Engineer: The binder covers a mostly helical patch of the tail terminator, where exposed leucine and phenylalanine side chains lie among arginines and lysines.

The target sequence is: MADLHDQDSPDEEDFIVCWMQPVMRTAVERDIDAELPFCEVTRIDGADDPEAGTDDPVIQLDFYGLGAEAAKAAAKQGHRRMLFLFRNSPTVTLTDGTLADLDFGETLIKPARMAFEHDKIVRYTARYQLGTSYVAVS

The starting minibinder, 64 residues long, is: SYPYPVDPKVLKAMEEFKEEKEKNGEPVTSASKEALFMKISVLGPDDDPEKLMEVFMQFIGEIQ

Co-folded model of the target and the binder:
């Protein structure tokens, strides 16, 4: 019988990176000269419950574009892809080949323009609540 | 009928999807649903993605 301590939640940041990849360049870190549009994925909050075997991360997506129109377009497209994720619960293949899906997801903050110190690059930020369940780690 | 008004361009894209699947005998897969939704999400008025999602889910339910 497997103990709960040999289980962990899927990598939530990689999950979202893999999900967003077909739409735009996405990673957990943005280089200053990265091609645009670009989506940056950051876990900013959330707590796990090891006894229940669940993790409920809060994920921030930052959408960058050259100028306001491009950044807004990227954010709209990314947000709609997140809504598809929440309503259709597709299985996502992670970087390591692991298959994962969400228990739930919802929008906390719809994409909105956020101050960014650059004269041409514009940032839109959104926040989402995700729910995941532990899986066996190898 | 759909729960919200649907832009004619979105209707056309969804009808074309249905016709293509019927003509080719192809199943509606998760990948094809994903591709259709991303396509229609840029065709109509950009004012309420939740309403578009509800229309989409009804359409998919009717053709599966």
């Amino acid at each position: 019988m497997a103990d709960l301590h040999d289980q962990d939640s899927p990598d939530e940041e990689d999950f979202i990176v893999c999900w967003m990849q077909p739409v735009m360049r996405t990673a957990v870190e943005r280089d200053i000269d990265a091609e645009l549009p670009f989506c940056e994925v950051t876990r900013i909050d959330g707590a796990d419950d090891p006894e229940a075997g669940t993790d409920d991360p809060v994920i921030q997506l930052d959408f960058y574009g050259l100028g306001a129109e491009a950044a807004k377009a990227a954010a709209k497209q990314g947000h709609r892809r997140m809504l598809f994720l929440f309503r259709n619960s597709p299985t996502v293949t992670l970087t390591d080949g692991t298959l994962a899906d969400l228990d739930f997801g919802e929008t906390l903050i719809k994409p909105a323009r956020m101050a960014f110190e650059h004269d041409k690059i514009v940032r839109y930020t959104a926040r989402y609540q995700l729910g995941t369940s532990y899986v066996a780690v190898s | 009928s759909y729960p919200y008004p649907v832009d004619p361009k979105v209707l056309k894209a969804m009808e074309e999807f249905k016709e293509e699947k019927e003509k080719n005998g192809e199943p509606v897969t998760s990948a094809s649903k994903e591709a259709l939704f991303m396509k229609i999400s840029v065709l109509g008025p950009d004012d309420d993605p939740e309403k578009l999602m509800e229309v989409f889910m009804q359409f998919i339910g009717e053709i599966q």

How do they meet?

Analyst: Every structure and outcome here is computed, and none comes from a measurement. The binder's second and third helices surround target L83 and F84, while its acidic side chains pair with target K76, R80, R81 and R87. Each mutant is compared with the parent, meaning the best design so far.

Engineer: What happens with E to L at position 54 and M to I at position 57?

Analyst: The mutant scores below the parent. On the binder's third helix, E54 forms a salt bridge with target R87, and M57 rests against target N88. Leucine cannot keep that charge pair, which may matter, but the mutant has no reliable placement and the replacements are not separated.

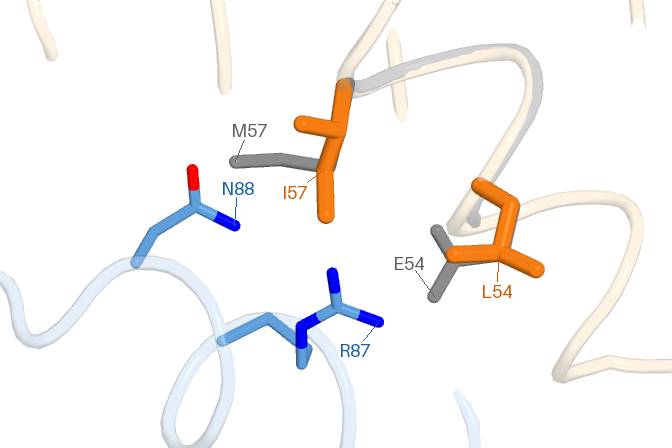
E to L at position 54 and M to I at position 57, overlaid on the parent's pose near target R87 and N88, with old side chains gray, new ones orange and target residues blue. In every panel, a dashed line is a polar contact in that particular model; the text goes by what most predictions agree on, which may be fewer bonds.

Engineer: And E to Y at position 34 with S to W at position 41?

Analyst: This pair also scores below the parent. In the second helix, E34 touches target W19 and F84 and pairs with R81, while S41 has a backbone hydrogen bond with target R80. The new contacts are uncertain; lost charge and added bulk are both plausible costs.

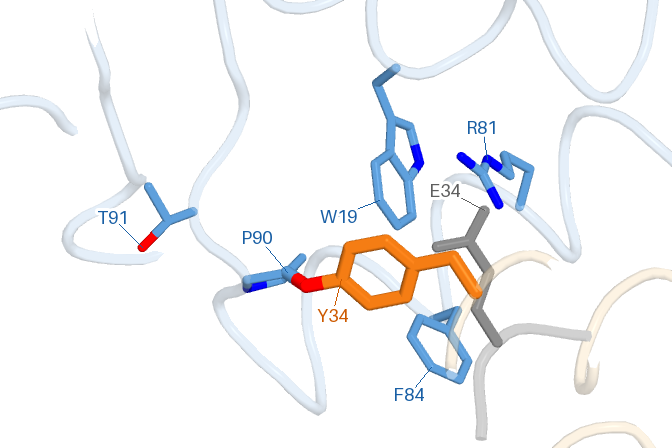
E to Y at position 34, with target W19, R81 and F84.

Engineer: How about V to I at position 42 and F to E at position 56?

Analyst: It scores below the parent, with no dependable pose. Binder V42 only grazes target R80, whereas F56 lies against target F84. Putting a charge in place of that aromatic contact seems the likelier problem.

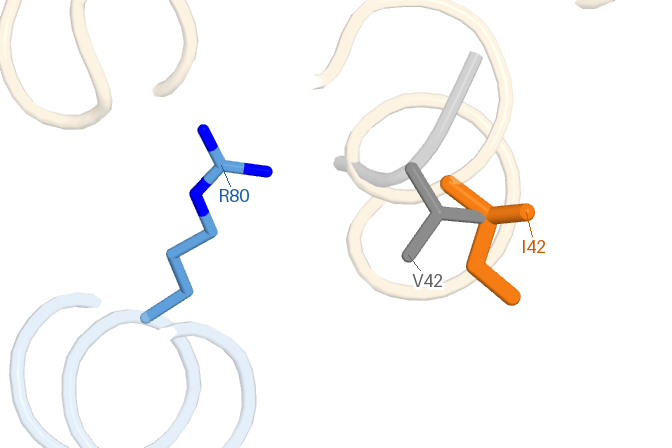
V to I at position 42, overlaid on the parent's pose beside target R80.

Engineer: What of M to F at position 38 with E to D at position 50?

Analyst: The score falls below the parent's. Binder M38 contacts target R81, and binder E50 contacts target L83. A rigid ring may fit less easily than methionine, and aspartate has less reach than glutamate, but the mutant's geometry is too uncertain to tell.

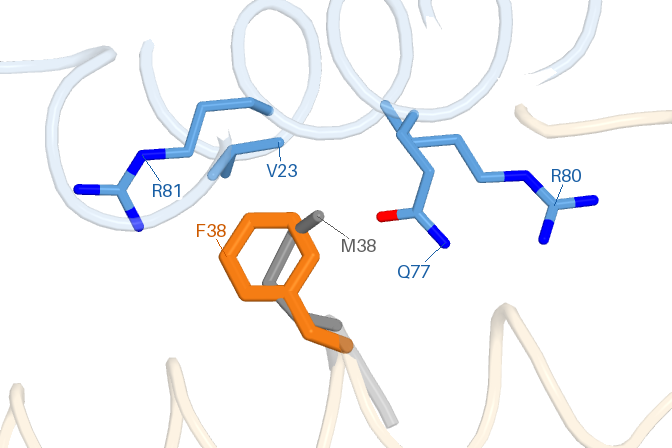
M to F at position 38, with target V23, Q77, R80 and R81.

Engineer: Take M to W at position 53 and M to D at position 57.

Analyst: That mutant scores below the parent and has no settled position. Binder M53 nestles among target L83, F84 and R87, where tryptophan may be too large. Aspartate also shortens and charges the side chain that meets target N88.

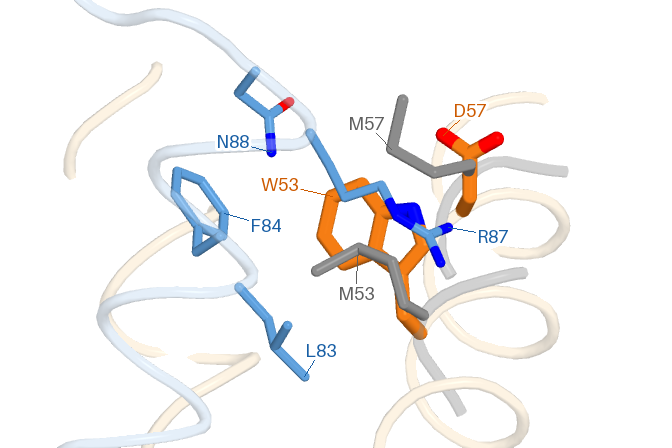
M to W at position 53 and M to D at position 57, with target L83, F84, R87 and N88.

Engineer: What about K to L at position 33 and P to D at position 49?

Analyst: It scores about level with the parent, which is kept. Binder L33 only brushes target F84, where K33 packs against it. At the start of the third helix, D49 trades proline's contact with target L83 for H79 and a salt bridge to R80. Binder M38 and L52 gain contacts with target V23 and R80 respectively, but binder D46 loses its bridge to R80, so gains and losses may cancel.

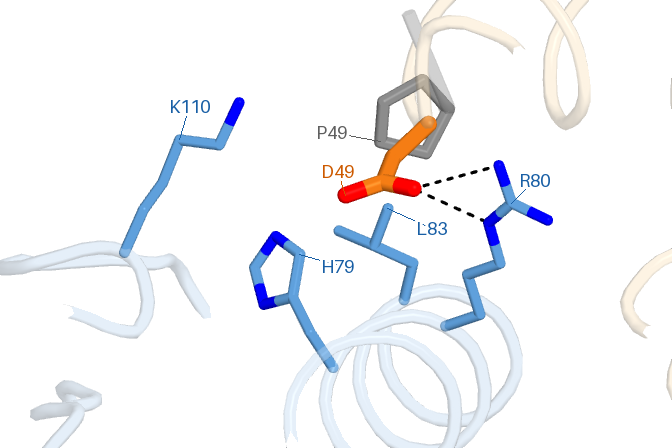
P to D at position 49, with target H79, R80 and L83.

Engineer: And S to W at position 41 alone?

Analyst: By itself it scores below the parent. Serine sits close against target R80, with a backbone hydrogen bond. Tryptophan probably cannot fit so near, though no trustworthy pose confirms the crowding.

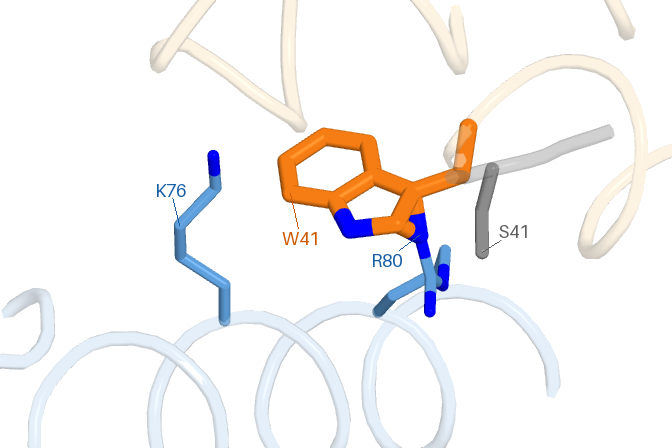
S to W at position 41, with target K76 and R80.

Engineer: How do M to V at position 53 and F to I at position 56 fare?

Analyst: Together they score below the parent. Both original side chains touch target F84, and M53 also reaches target L83 and R87. The new arrangement is unresolved, but the result suggests that being hydrophobic is not enough: shorter, branched side chains may leave gaps.

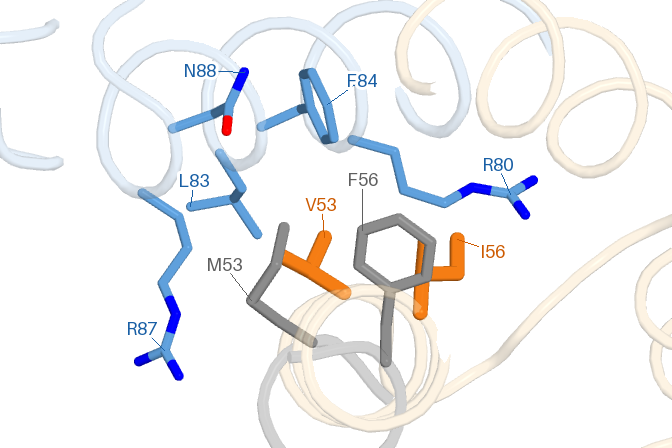
M to V at position 53 and F to I at position 56, with target L83, F84 and R87.

Engineer: What about D to L at position 46 with E to Q at position 54?

Analyst: This one lands below the parent, without a credible pose. D46, in the binder loop between the two contacting helices, pairs with target K76 and R80, and binder E54 pairs with target R87. Neutralizing both presumably suits this positive surface poorly.

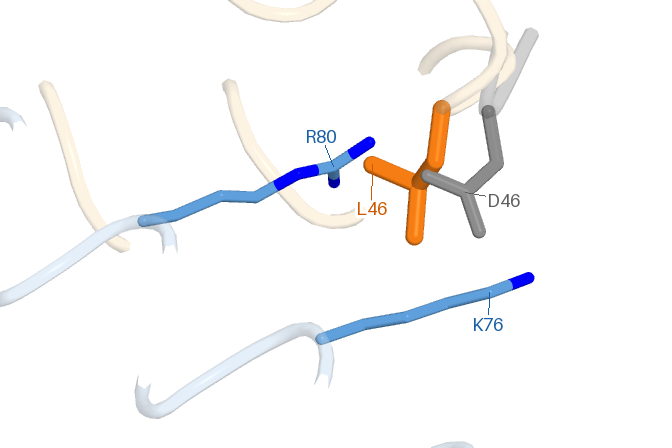
D to L at position 46, overlaid on the parent's pose near target K76 and R80.

Engineer: And S to M at position 30?

Analyst: It scores far above the parent and takes its place. Serine, on the second helix, scarcely reaches target P90, while methionine lies against F84, N88 and P90. Binder K33 also gains a hydrogen bond to target N88. The long, flexible side chain appears to fill space that serine leaves empty, extending the cover over F84.

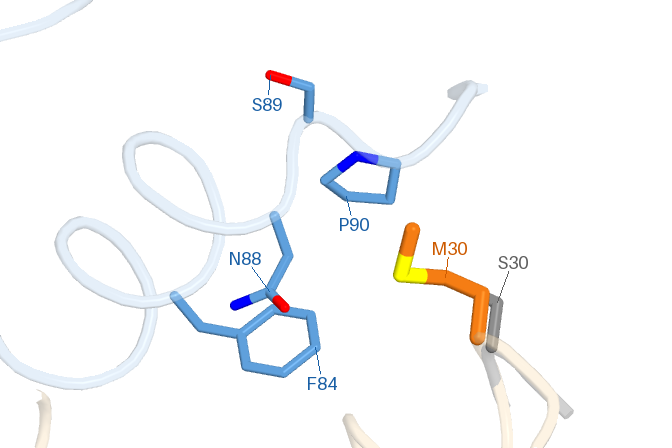
S to M at position 30, with target F84, N88 and P90.

Engineer: With M30 in place, what of K to L at position 33 and M to L at position 38?

Analyst: The mutant scores far below the new parent and cannot be placed reliably. Binder K33 touches target F84 and now bonds to N88, which a leucine side chain cannot do. L33 is tolerated in the earlier pairing, so the cost may lie in that newer bond or in changing how binder position 38 meets target R81.

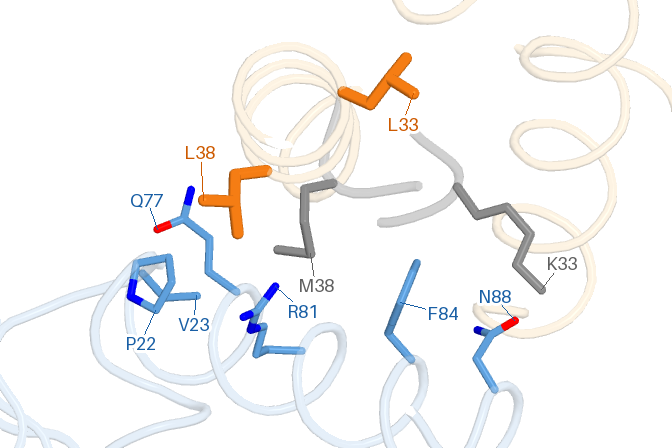
K to L at position 33 and M to L at position 38, with target R81, F84 and N88.

Engineer: Consider E to F at position 34 and S to H at position 41.

Analyst: That scores far below the parent. Phenylalanine cannot replace the salt bridge to target R81, and histidine puts a ring where serine fits against target R80. The pose is uncertain, but this echoes the other aromatic replacements at these positions.

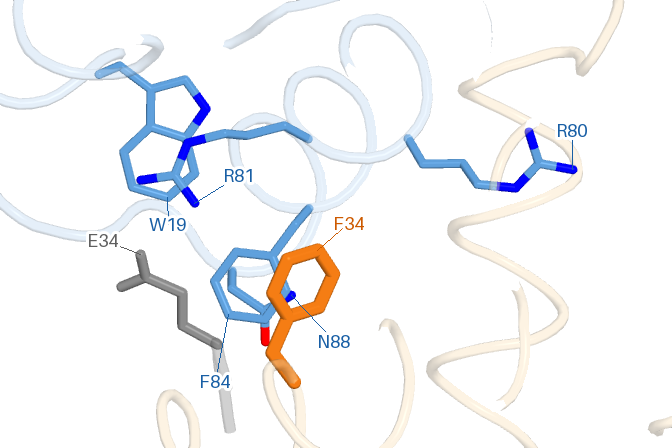
E to F at position 34, overlaid on the parent's pose near target W19, R81 and F84.

Engineer: What does M to K at position 53 do?

Analyst: It drops the score far below the parent's. Methionine lies among target L83, F84 and R87. Lysine's contacts are unclear, but it would likely bring a positive charge into a hydrophobic spot beside an arginine.

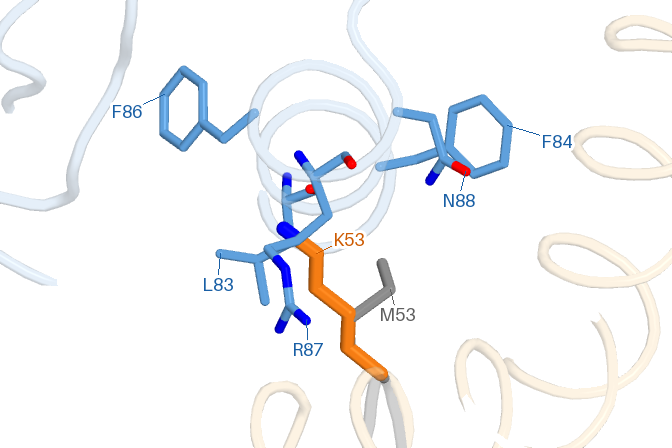
M to K at position 53, overlaid on the parent's pose near target L83, F84 and R87.

Engineer: And M to A at position 30 with F to A at position 56?

Analyst: This mutant scores far below the parent, with no convincing fit. Both original residues cover target F84, and M30 also reaches target N88 and P90. Alanine's methyl group is probably too small to preserve that packing, though each replacement's share is unknown.

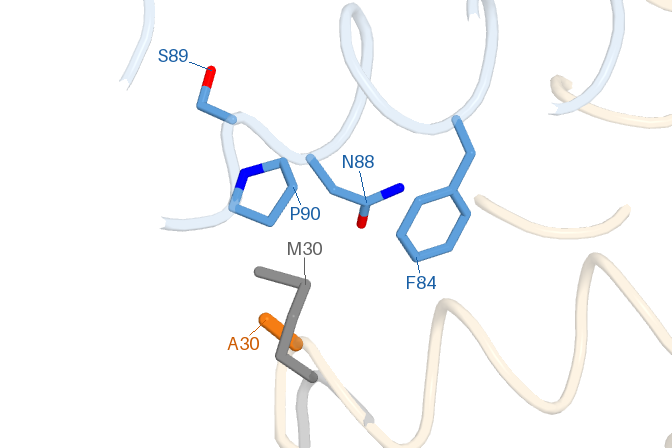
M to A at position 30, with target F84, N88 and P90.

Engineer: How about F to M at position 37 and M to I at position 53?

Analyst: They score far below the parent. Binder F37 spans target R80 and F84, and binder M53 meets F84 from the neighbouring helix. Both replacements stay hydrophobic, so shape may be the issue, although the new contacts cannot be read.

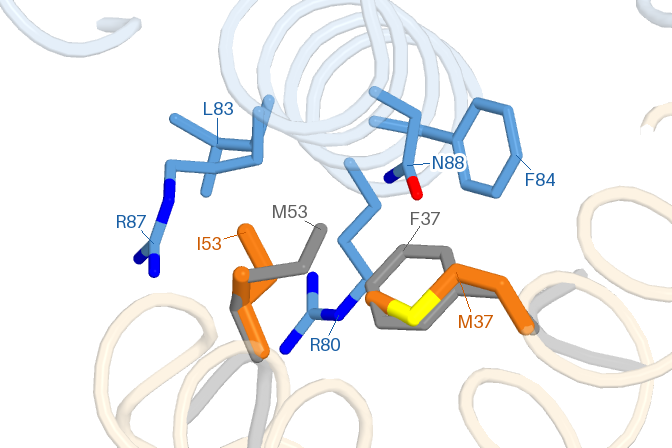
F to M at position 37 and M to I at position 53, overlaid on the parent's pose near target R80, L83 and F84.

Engineer: What of P to G at position 49 and E to D at position 54?

Analyst: The mutant scores above the parent, and both replacements carry forward. Glycine keeps little of proline's contact with target R80 and L83, while D54 retains the bridge to target R87. In the binder loop, D47 and D48 gain salt bridges to target R80 and K110 respectively. Glycine's flexibility may let the loop adjust, but neither replacement is isolated.

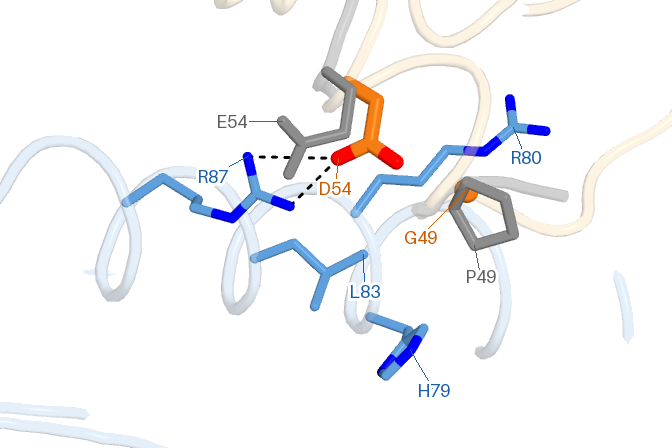
P to G at position 49 and E to D at position 54, with target R80, L83 and R87.

Engineer: And K to E at position 33 with D to N at position 47?

Analyst: Its score is far below the parent's, and its placement is doubtful. Glutamate reverses the charge of a residue that touches target F84 and bonds to N88, while asparagine removes the charge paired with target R80. This pair cannot show which change matters.

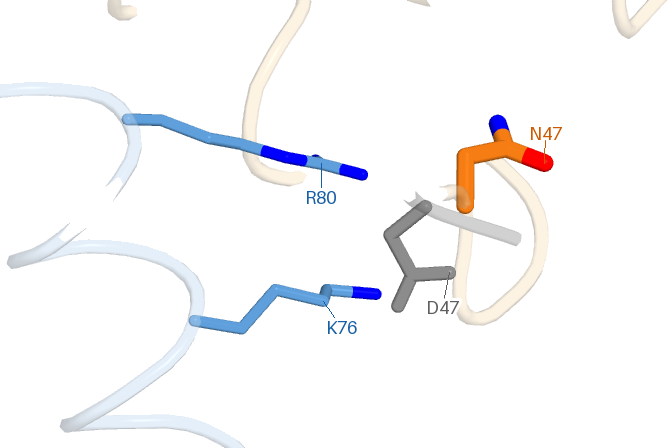
D to N at position 47, with target K76 and R80.

Engineer: What about D to M at position 47 and D to E at position 54?

Analyst: It scores above the parent and becomes the new one. M47 exchanges the salt bridge to target R80 for a backbone hydrogen bond, and the restored E54 still pairs with target R87. Binder S41, G44 and P45 gain backbone hydrogen bonds to target Q77, R80 and K76 respectively. A better-seated loop may explain the gain, and position 47 evidently need not be charged.

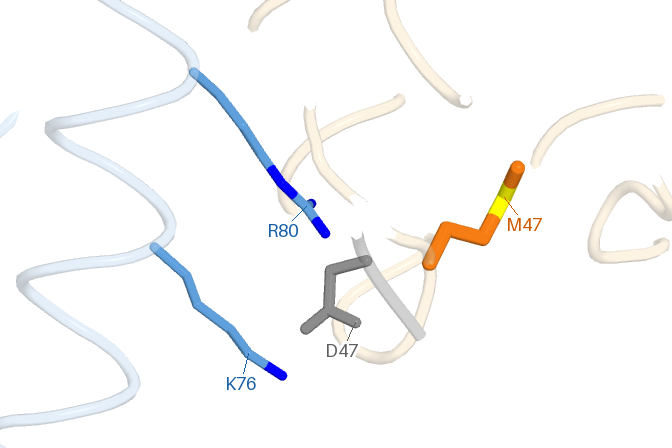
D to M at position 47, with target K76 and R80.

Engineer: How do K to N at position 33 and M to H at position 57 fare?

Analyst: They score far below the parent. Binder K33 contacts target F84 and N88, and binder M57 lies along target R87 and N88. Asparagine may be too short and histidine too rigid, but there is no secure pose to distinguish them.

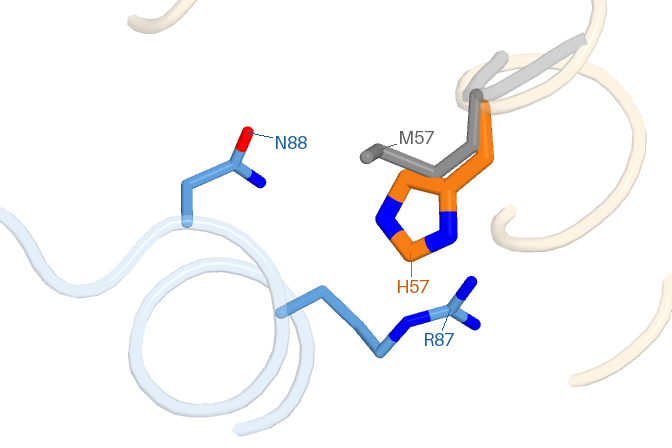
M to H at position 57, overlaid on the parent's pose near target R87 and N88.

Engineer: Which design ranks highest overall?

Analyst: The one with S to M at position 30, D to M at position 47 and P to G at position 49. It scores far above the start, with a confidently predicted interface.

Its sequence is: SYPYPVDPKVLKAMEEFKEEKEKNGEPVTMASKEALFMKISVLGPDMDGEKLMEVFMQFIGEIQ

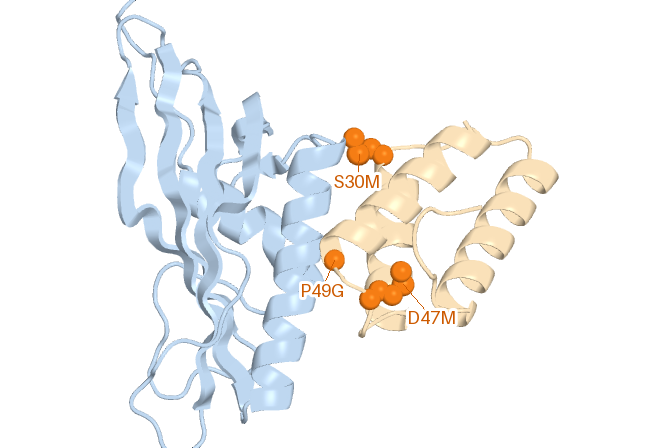
The whole final complex, with the target pale blue, the binder pale orange and side chains that differ from the start as orange spheres.

Engineer: What does this target want from a binder?

Analyst: The predictions favor close hydrophobic cover around target F84, from methionines at binder positions 30 and 53 and phenylalanines at 37 and 56. M30 has the clearest support, as the only gain from a single replacement. Beside that core, they favor binder K33 and M57 against target N88, and acids at 34 and 54 facing target R81 and R87. They also favor a small residue at 41 and a loop that makes backbone hydrogen bonds with target K76 and R80, as seen with binder M47 and G49.

They argue against bulk at 41, lysine at 53, shrinking or reshaping the core side chains, and neutralizing the acids at 34 and 54. Only tryptophan at 41 and lysine at 53 are isolated as harmful; the other cautions rest on paired replacements.